The target is 3'-5' exonuclease domain-containing protein 2 from Cytophagales, possibly just one domain of it. The site combines a helical surface of hydrophobic and charged residues with neighbouring loops, including one near the N-terminus.

Target sequence: MQPEQQPLFPEYISPEEVNALPLAHFEGKIVVITQPQHVAAAVAEIASQPVSGFDTETRPAFTRGESYNVSLVQLAIPDKVFLFRVNLCGLTPELTALFSSADTLKVGVALRDDIIGLQKLRPFEPAGFREIHDYVKDYGVRNTGLRKLAAILLGVRISKSQQTSNWENPVLTPNQLRYAATDAWVCLEMYRVLKEKGLVDDSD

The binder is a nanobody, numbered sequentially along its chain, and it starts as: QVQLQESGGGLVQPGGSLRLSCAASGDISSVNYLGWYRQSPGKQRELVATININGYPSHVYSVKGRFTISRENAKNAWYLQMNSLKPEDTGVYYCHAFQLNSPGSWGQGTQVTVSS

Structure prediction before any mutation:
């Protein structure tokens, strides 16, 4: 048996270990986009960055037969997170062009489900998406969930308190905004620490 | 803006030991990851070891069992104990601090030379 080389991280982290870590949340500027005419300028600002952190939120279905479309798209850049309420502003052509661009990276966790959810709103060919776990799976990390990856890679705990909240509320609460912004922001921070550790392929 | 200063490098024979120290200009108790990297001439800087905010260490395979990272938050310092040194451990060693929302902080480097 030839063991894998260079395990830089634990394979797993227990709930007790996670709970001992310091709580972190995004503290920068949150920009909420609810109107279609504001999407193009926001997308232009995001596209000016080489990489953005990505996540989505969907209203949870608690009753048999219910399903809901993605209602929120989060894109994090340095010091700012854009929250696109796509149930209000729509998944516009500017957004799908961003998601089809290989020129800017969108990094996230469990991206396949997010991409499928967005494709139900408007077809596009995805490009430039990067799954955070893919950078670390060969270094012994077996956890794939956002909270456990943030604990392993960043040494922080992030809240899940708004995970099952109603993402279709007419006005999102401050706690919902912070939660959604934090999820995208930690994806960007995980990418940054991996790049600093030399675990990101620069050949793209 | 945390400033980092390495010390403890030098010339040592194969099989010998060195202890590197990194002194930070500010509080490190909330710093998410502290680390040591090394660079041989003509090569990219590579990771050697990290230690997270809770003191959980990780070492690359080539140094596991020989090197030990530790942190001493009260002194704003962390260390790399290097035992059983080999010629291939020769290089410039850099300390590194990662904190959320900040560019990584790097020291200036200290030379380690393992030679008879």
């Amino acid at each position: 048996m030839q063991p894998e080389q260079q395990p830089l991280f634990p394979e797993y982290i227990s709930p007790e270990e996670v709970n001992a870590l310091p709580l972190a949340h995004f503290e920068g500027k949150i920009v909420v986009i609810t109107q279609p005419q504001h999407v193009a300028a926001a997308v232009a600002e995001i596209a000016s960055q080489p990489v953005s952190g990505f996540d989505t939120e969907t209203r949870p279905a608690f009753t048999r037969g219910e399903s809901y479309n993605v209602s929120l798209v989060q894109l994090a850049i340095p010091d700012k997170v854009f929250l696109f309420r796509v149930n209000l502003c729509g998944l516009t052509p500017e957004l799908t062009a961003l998601f089809s661009s290989a020129d800017t990276l969108k990094v996230g966790v469990a991206l396949r489900d997010d991409i499928i959810g967005l494709q139900k709103l408007r077809p596009f060919e995805p490009a430039g998406f990067r799954e955070i776990h893919d950078y670390v799976k060969d270094y012994g990390v077996r956890n794939t969930g956002l909270r456990k990856l943030a604990a392993i890679l960043l040494g922080v705990r992030i809240s899940k308190s708004q995970q099952t909240s109603n993402w279709e509320n007419p006005v999102l609460t401050p706690n919902q905004l912070r939660y959604a912004a934090t999820d995208a922001w930690v994806c960007l921070e995980m990418y940054r620490v991996l790049k600093e550790k030399g675990l990101v392929d620069d050949s793209d | 803006q945390v400033q980092l200063q390495e010390s403890g490098g030098g010339l040592v024979q194969p099989g010998g030991s060195l202890r590197l120290s990194c002194a930070a200009s500010g509080d490190i108790s909330s710093v998410n990851y502290l680390g040591w990297y090394r660079q041989s001439p003509g090569k990219q800087r590579e990771l050697v070891a990290t230690i997270n905010i809770n003191g959980y260490p990780s070492h690359v395979y080539s140094v596991k069992g020989r090197f030990t990272i530790s942190r001493e938050n009260a002194k704003n310092a962390w260390y790399l104990q290097m035992n059983s040194l080999k010629p291939e451990d020769t290089g410039v060693y850099y300390c590194h601090a990662f904190q959320l929302n900040s560019p990584g902080s790097w020291g200036q480097g200290t030379q380690v030379t393992v030679s008879s």

All structures and binding effects here come from computer prediction, with nothing measured. Each trial is compared with the reference, the best design so far, which changes only when a variant beats it.

Problem 1. The starting design has no reliable placement on the target, so its CDR3 residue L100 has no defined contacts. What does L100->V do?

Solution. The variant is a poorer predicted binder and is dropped. It cannot be placed reliably either, so contacts offer no explanation.

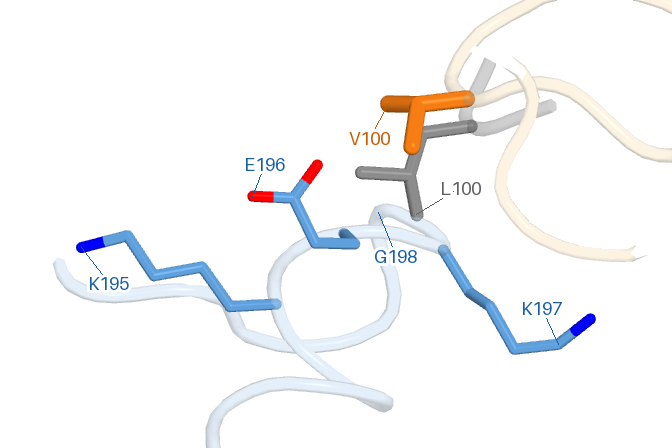
L100->V near target K195 to G198, with the old binder overlaid on the new pose (old side chain gray, new orange, target blue). Dashes in these pictures mark polar contacts in a single prediction; a bond that most other predictions lack is treated as absent in the text.

Problem 2. The binder's I53, in CDR2, likewise has no known partner. How does I53->N fare?

Solution. This design is predicted to bind more tightly and becomes the reference. It takes up a defined position, with N53 grazing target P22 and G155. A small polar group may suit the backbone there better than a branched hydrocarbon does.

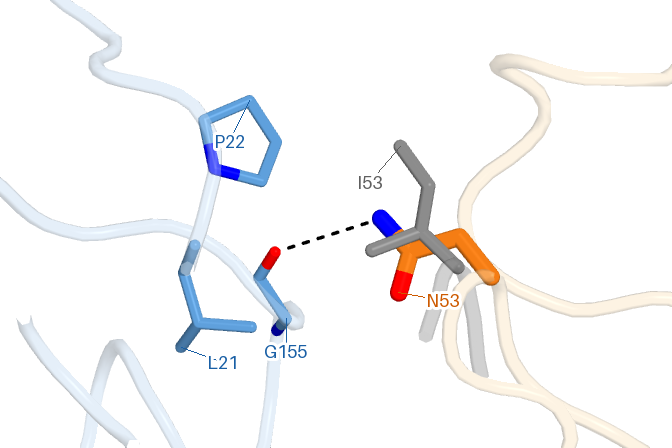
I53->N beside target L21, P22 and G155.

Problem 3. In CDR3, G104 lightly brushes target R192 and E196. What follows from G104->D?

Solution. Predicted binding is far weaker, and the mutation is discarded. The binder no longer has a dependable placement. Aspartate may be repelled by E196, or the loop may need a bend that only glycine makes easily.

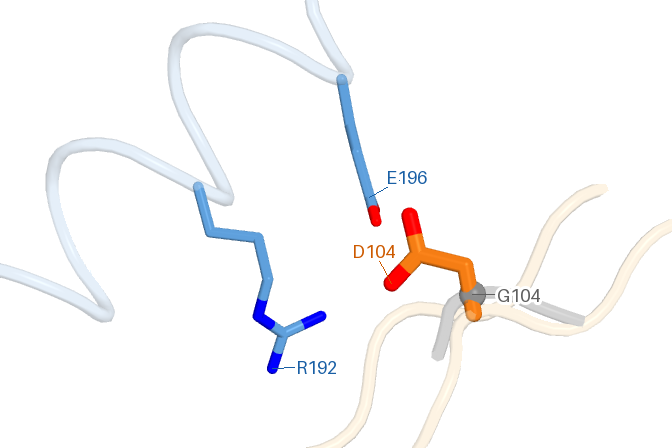
G104->D overlaid on the reference pose, with target R192 and E196.

Problem 4. The backbone of CDR3 residue S102 hydrogen-bonds to target R192. What happens with S102->G?

Solution. The result is a much poorer predicted binder, so serine stays. Again the placement becomes uncertain. Glycine could make the same backbone bond, but its flexibility may unsettle the loop.

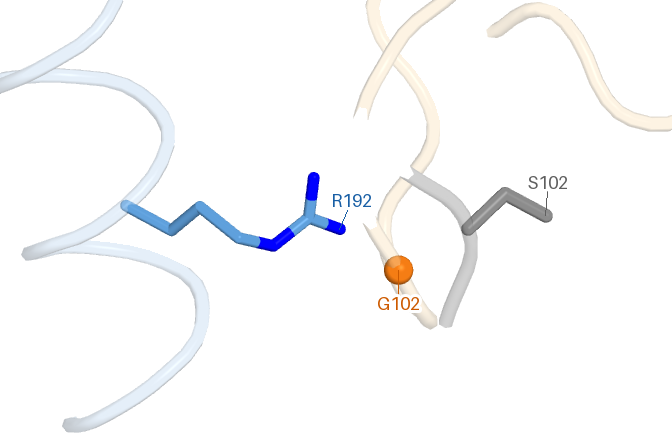
S102->G overlaid on the reference pose, with target R192.

Problem 5. S58 in CDR2 rests against target L8 and hydrogen-bonds to its backbone. N101 in CDR3 packs against and hydrogen-bonds to target W185, while its backbone bonds to E189. What do S58->G and N101->G do together?

Solution. The double mutant is predicted to bind more tightly, and both mutations enter the reference. G58 only skims target Q6, P7 and L8, while G101 keeps the E189 bond. The binder's N54 now meets L21, and its Y56 gains packing on P7 and a bond to the F9 backbone. The glycines may let the loops settle closer, though neither can be credited alone.

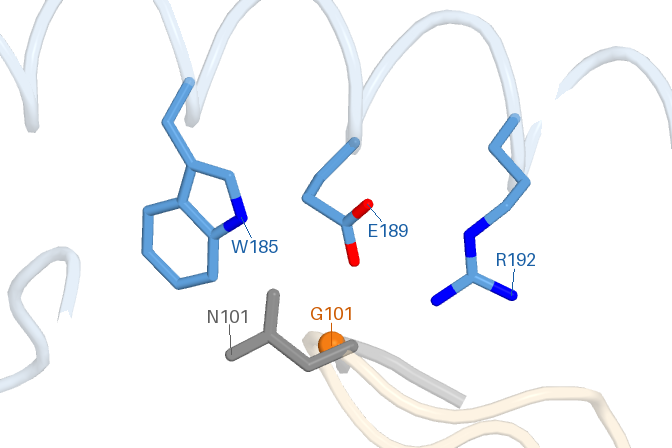
N101->G with target W185, E189 and R192.

Problem 6. The binder's S102 still bonds to target R192 through its backbone. What is the effect of S102->Y?

Solution. Tyrosine gives a poorer predicted binder and is not kept. The backbone bond survives and the ring finds no partner, so the contacts leave the decline unexplained.

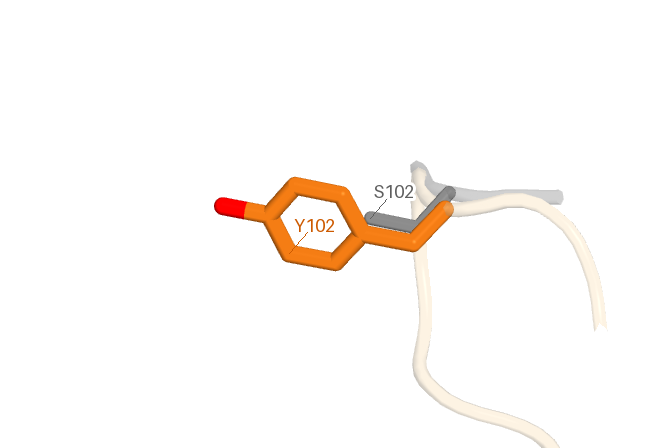
S102->Y, with no target residue near enough to draw.

Problem 7. Y56 in CDR2 lies against target P7, F9 and P10 and hydrogen-bonds to the backbone of P7 and F9. How does Y56->K compare?

Solution. It is predicted to bind more weakly, so tyrosine remains. K56 forms a salt bridge with target E17 in place of those contacts. The binder's T50 also loses a bond to K197, and N54 leaves L21. One ion pair probably cannot replace a ring that both packs and bonds along this loop.

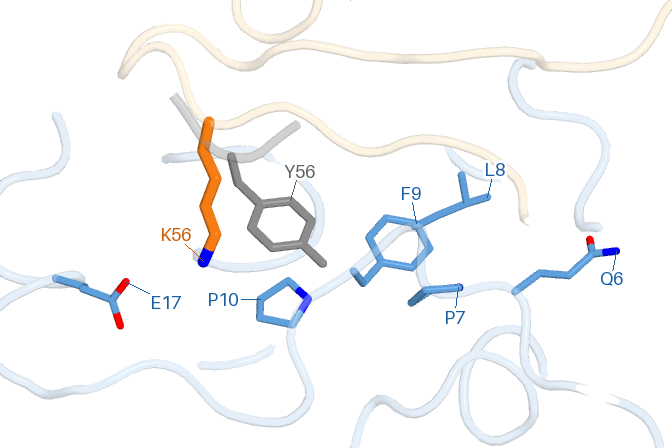
Y56->K with target Q6 to P10 and E17.

Problem 8. The binder's G101 holds target E189 by a backbone hydrogen bond. What comes of G101->L?

Solution. The variant is predicted to bind far more weakly and is set aside. L101 packs against target W185 and the binder's P57 reaches Q6, but the E189 bond disappears. Both asparagine and glycine allowed that bond, which suggests that backbone geometry matters more here than added hydrophobic contact.

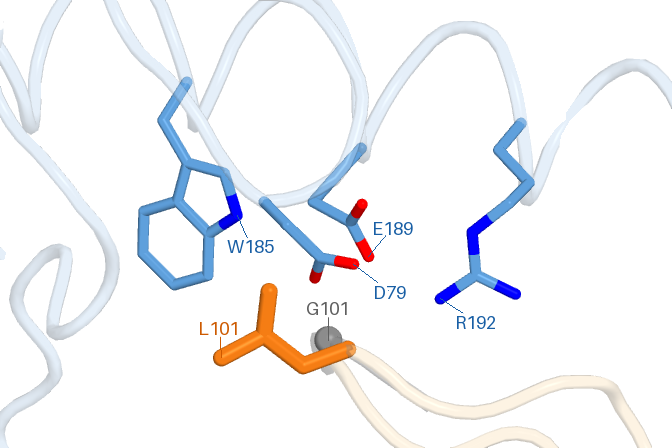
G101->L with target D79, W185, E189 and R192.

Problem 9. N52 in CDR2 makes no lasting contact with the target. What does N52->M change?

Solution. This is a far better predicted binder and the new reference. M52 packs against target L154, and the binder's Y33 gains a hydrogen bond to E196, although Y37 and T50 lose contacts at E196 and K197. The likely benefit is that a flexible, nonpolar side chain covers a leucine that asparagine left unused.

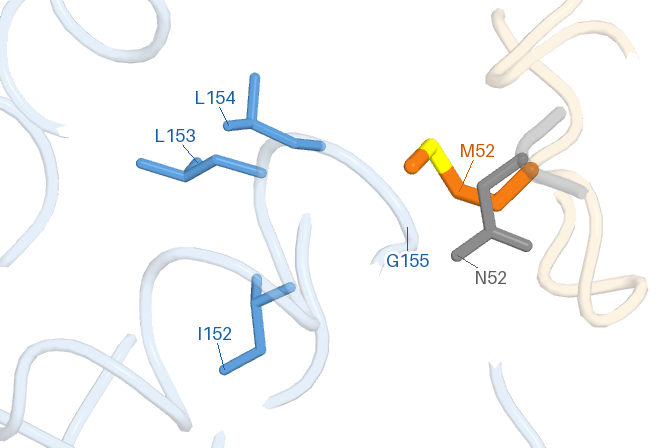
N52->M beside target I152, L153, L154 and G155.

Problem 10. N32 in CDR1 hydrogen-bonds to the backbone of target L154. N53 in CDR2 now sits against G155 and bonds to its backbone. What happens with N32->M plus N53->Y?

Solution. Predicted binding weakens greatly, and neither mutation is kept. M32 merely grazes target P22 and L154 to V156, while Y53 packs on P22. Both backbone bonds vanish, as do bonds from the binder's Y33 and H96 to E196, though Y37 gains one to its backbone. This stretch probably prefers small polar partners, but the two effects cannot be separated.

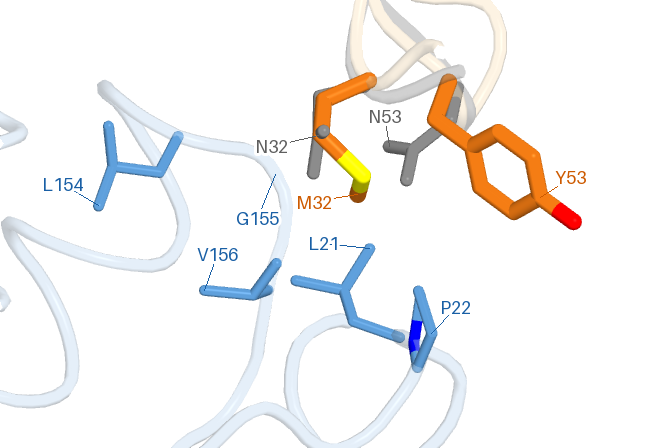
N32->M and N53->Y with target L21, P22, L154, G155 and V156.

Problem 11. Y33 in CDR1 packs against target V193 and K197 and hydrogen-bonds to E196, while N53 holds G155. How do Y33->R and N53->Y fare together?

Solution. The pair makes a far poorer predicted binder and is rejected. No trustworthy placement remains. Arginine may sit badly beside V193 and K197, or tyrosine may cost the G155 bond. N53->Y appears in both this trial and the previous one, but is not tested alone.

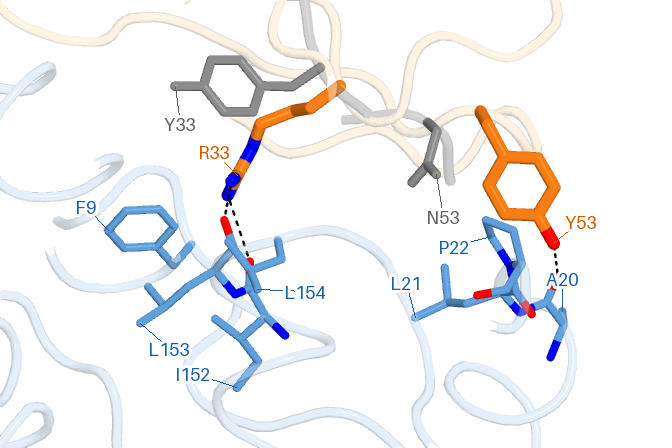
Y33->R and N53->Y with target F9, A20, L21, P22 and I152 to L154.

Problem 12. The binder's Y56 now covers target Q6, P7, F9 and P10, with both hydrogen bonds intact. What does Y56->M do?

Solution. Methionine is predicted to bind more weakly, and the reference stands. M56 retains only P10. The binder's Y33 swaps V193 and E196 for I152 to L154, and M52 loses L154. Hydrophobic character alone seems insufficient to anchor this loop.

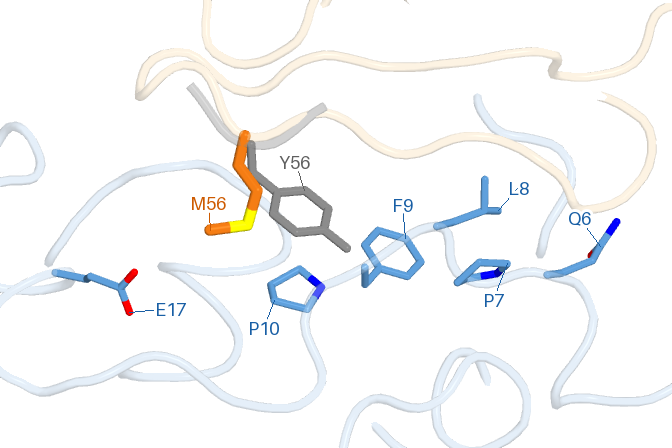
Y56->M with target Q6 to P10 and E17.

Problem 13. Starting from the same tyrosine and its contacts along target Q6 to P10, what is the effect of Y56->H?

Solution. This too is a poorer predicted binder and is dropped. H56 hydrogen-bonds to target E17 instead, the binder's Y33 shifts toward I152 and L153, and M52 again loses L154. The smaller ring apparently cannot match tyrosine's reach.

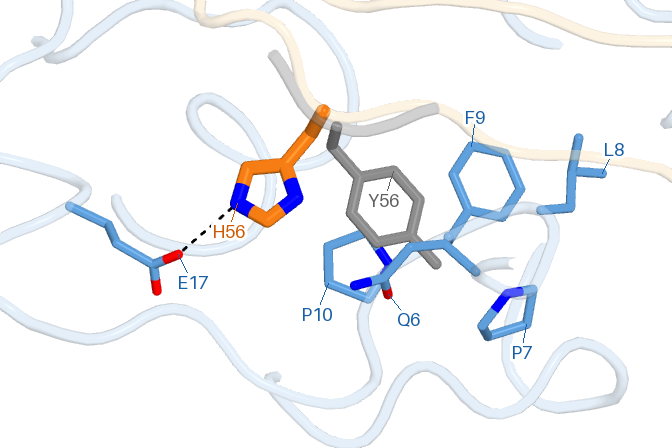
Y56->H with target Q6 to P10 and E17.

Problem 14. G58 in CDR2 just skims target Q6, P7 and L8. What follows from G58->T?

Solution. Predicted binding is weaker, so glycine stays. T58 packs against L8 and bonds to its backbone, much as serine did. However, the binder's L47 loses L8, M52 loses L154, and Y33 trades its E196 bond for contacts with L153. A side chain here may buy local contact by displacing the rest of the interface.

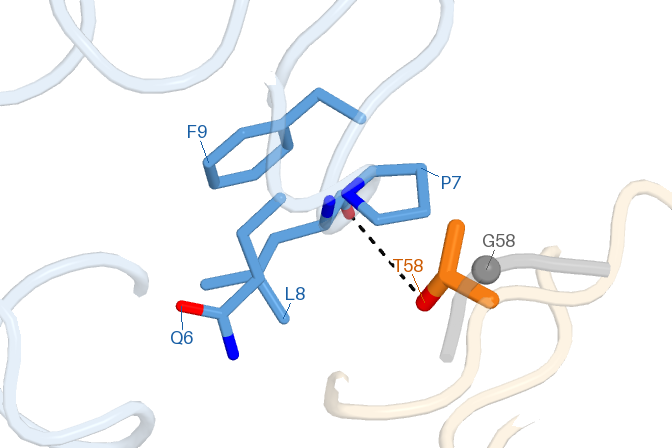
G58->T with target Q6, P7, L8 and F9.

Problem 15. The binder's Y33 lies against target V193 and K197 and bonds to E196. How does Y33->L compare?

Solution. Predicted binding is about the same, and the reference is unchanged. L33 packs against target L154, and M52 adds contact with I152. New hydrophobic packing plausibly offsets what tyrosine supplied.

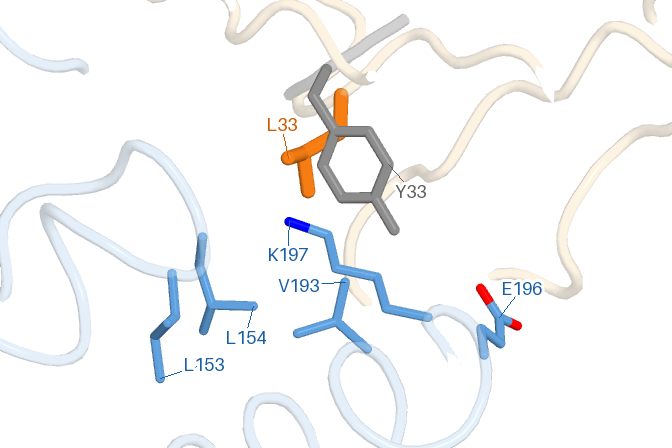
Y33->L with target L153, L154, V193, E196 and K197.

Problem 16. With Y33 still contacting target V193, E196 and K197, what does Y33->I do?

Solution. Isoleucine gives a better predicted binder, which becomes the reference. I33 keeps the V193 contact, and framework residue Y37 regains packing on K197 and its bond to the E196 backbone. The binder's P57 and H59 lose contacts with E4 and Q6. Unlike leucine, isoleucine branches next to the backbone, which may fit V193 while leaving room for Y37.

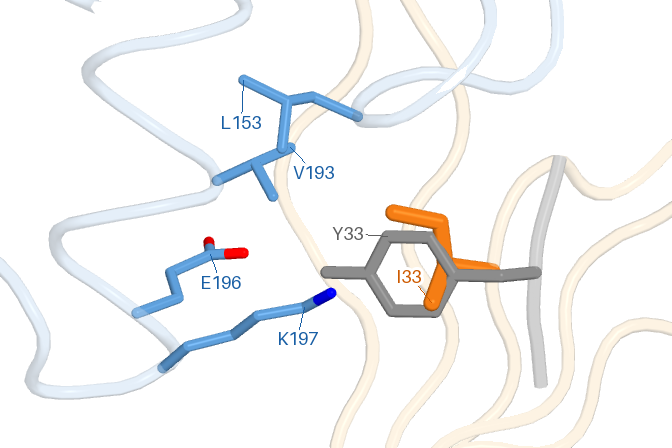
Y33->I with target L153, V193, E196 and K197.

Problem 17. The binder's S102 retains its backbone bond to target R192. What happens with S102->R?

Solution. There is little change in predicted binding, so serine is retained. R102 only brushes R192, while the binder's H59 recovers a bond to the Q6 backbone. Arginine loses the R192 bond without penalty, whereas tyrosine kept it and fared worse, so that bond alone cannot explain this position.

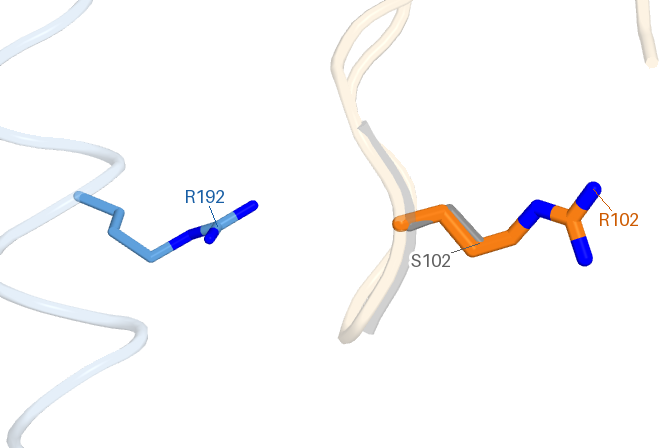
S102->R beside target R192.

The best design carries Y33->I, N52->M, I53->N, S58->G and N101->G. It has a confidently modelled interface and is a far better predicted binder than the start.

Its sequence: QVQLQESGGGLVQPGGSLRLSCAASGDISSVNILGWYRQSPGKQRELVATIMNNGYPGHVYSVKGRFTISRENAKNAWYLQMNSLKPEDTGVYYCHAFQLGSPGSWGQGTQVTVSS

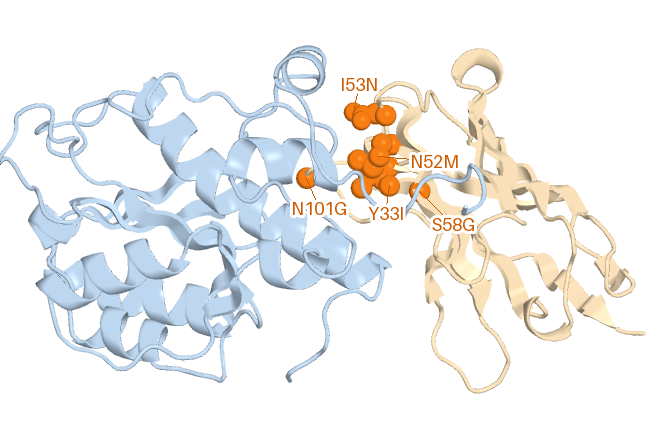
The final complex, with the target pale blue, the binder pale orange and the mutated side chains as orange spheres.

For this target, the predictions favor nonpolar cover over L154 and V193, supplied by binder M52 and I33 together with F98 and L100. They favor tyrosine at binder position 56, packing and bonding along target Q6 to P10. Small polar side chains, N32 and N53, serve the backbone of target L154 and G155, while framework Y37 and L47 meet K197. In CDR3, the backbones of G101 and S102 bond to target E189 and R192, and glycine is the preferred residue among those tried at 58, 101 and 104.

The predictions argue against lysine, methionine or histidine at binder position 56, threonine at 58, leucine at 101, glycine or tyrosine at 102, and aspartate at 104. They also disfavor tyrosine at 53 paired with M32 or R33. A new local contact tends not to help when it costs the contacts that hold the whole binder in place.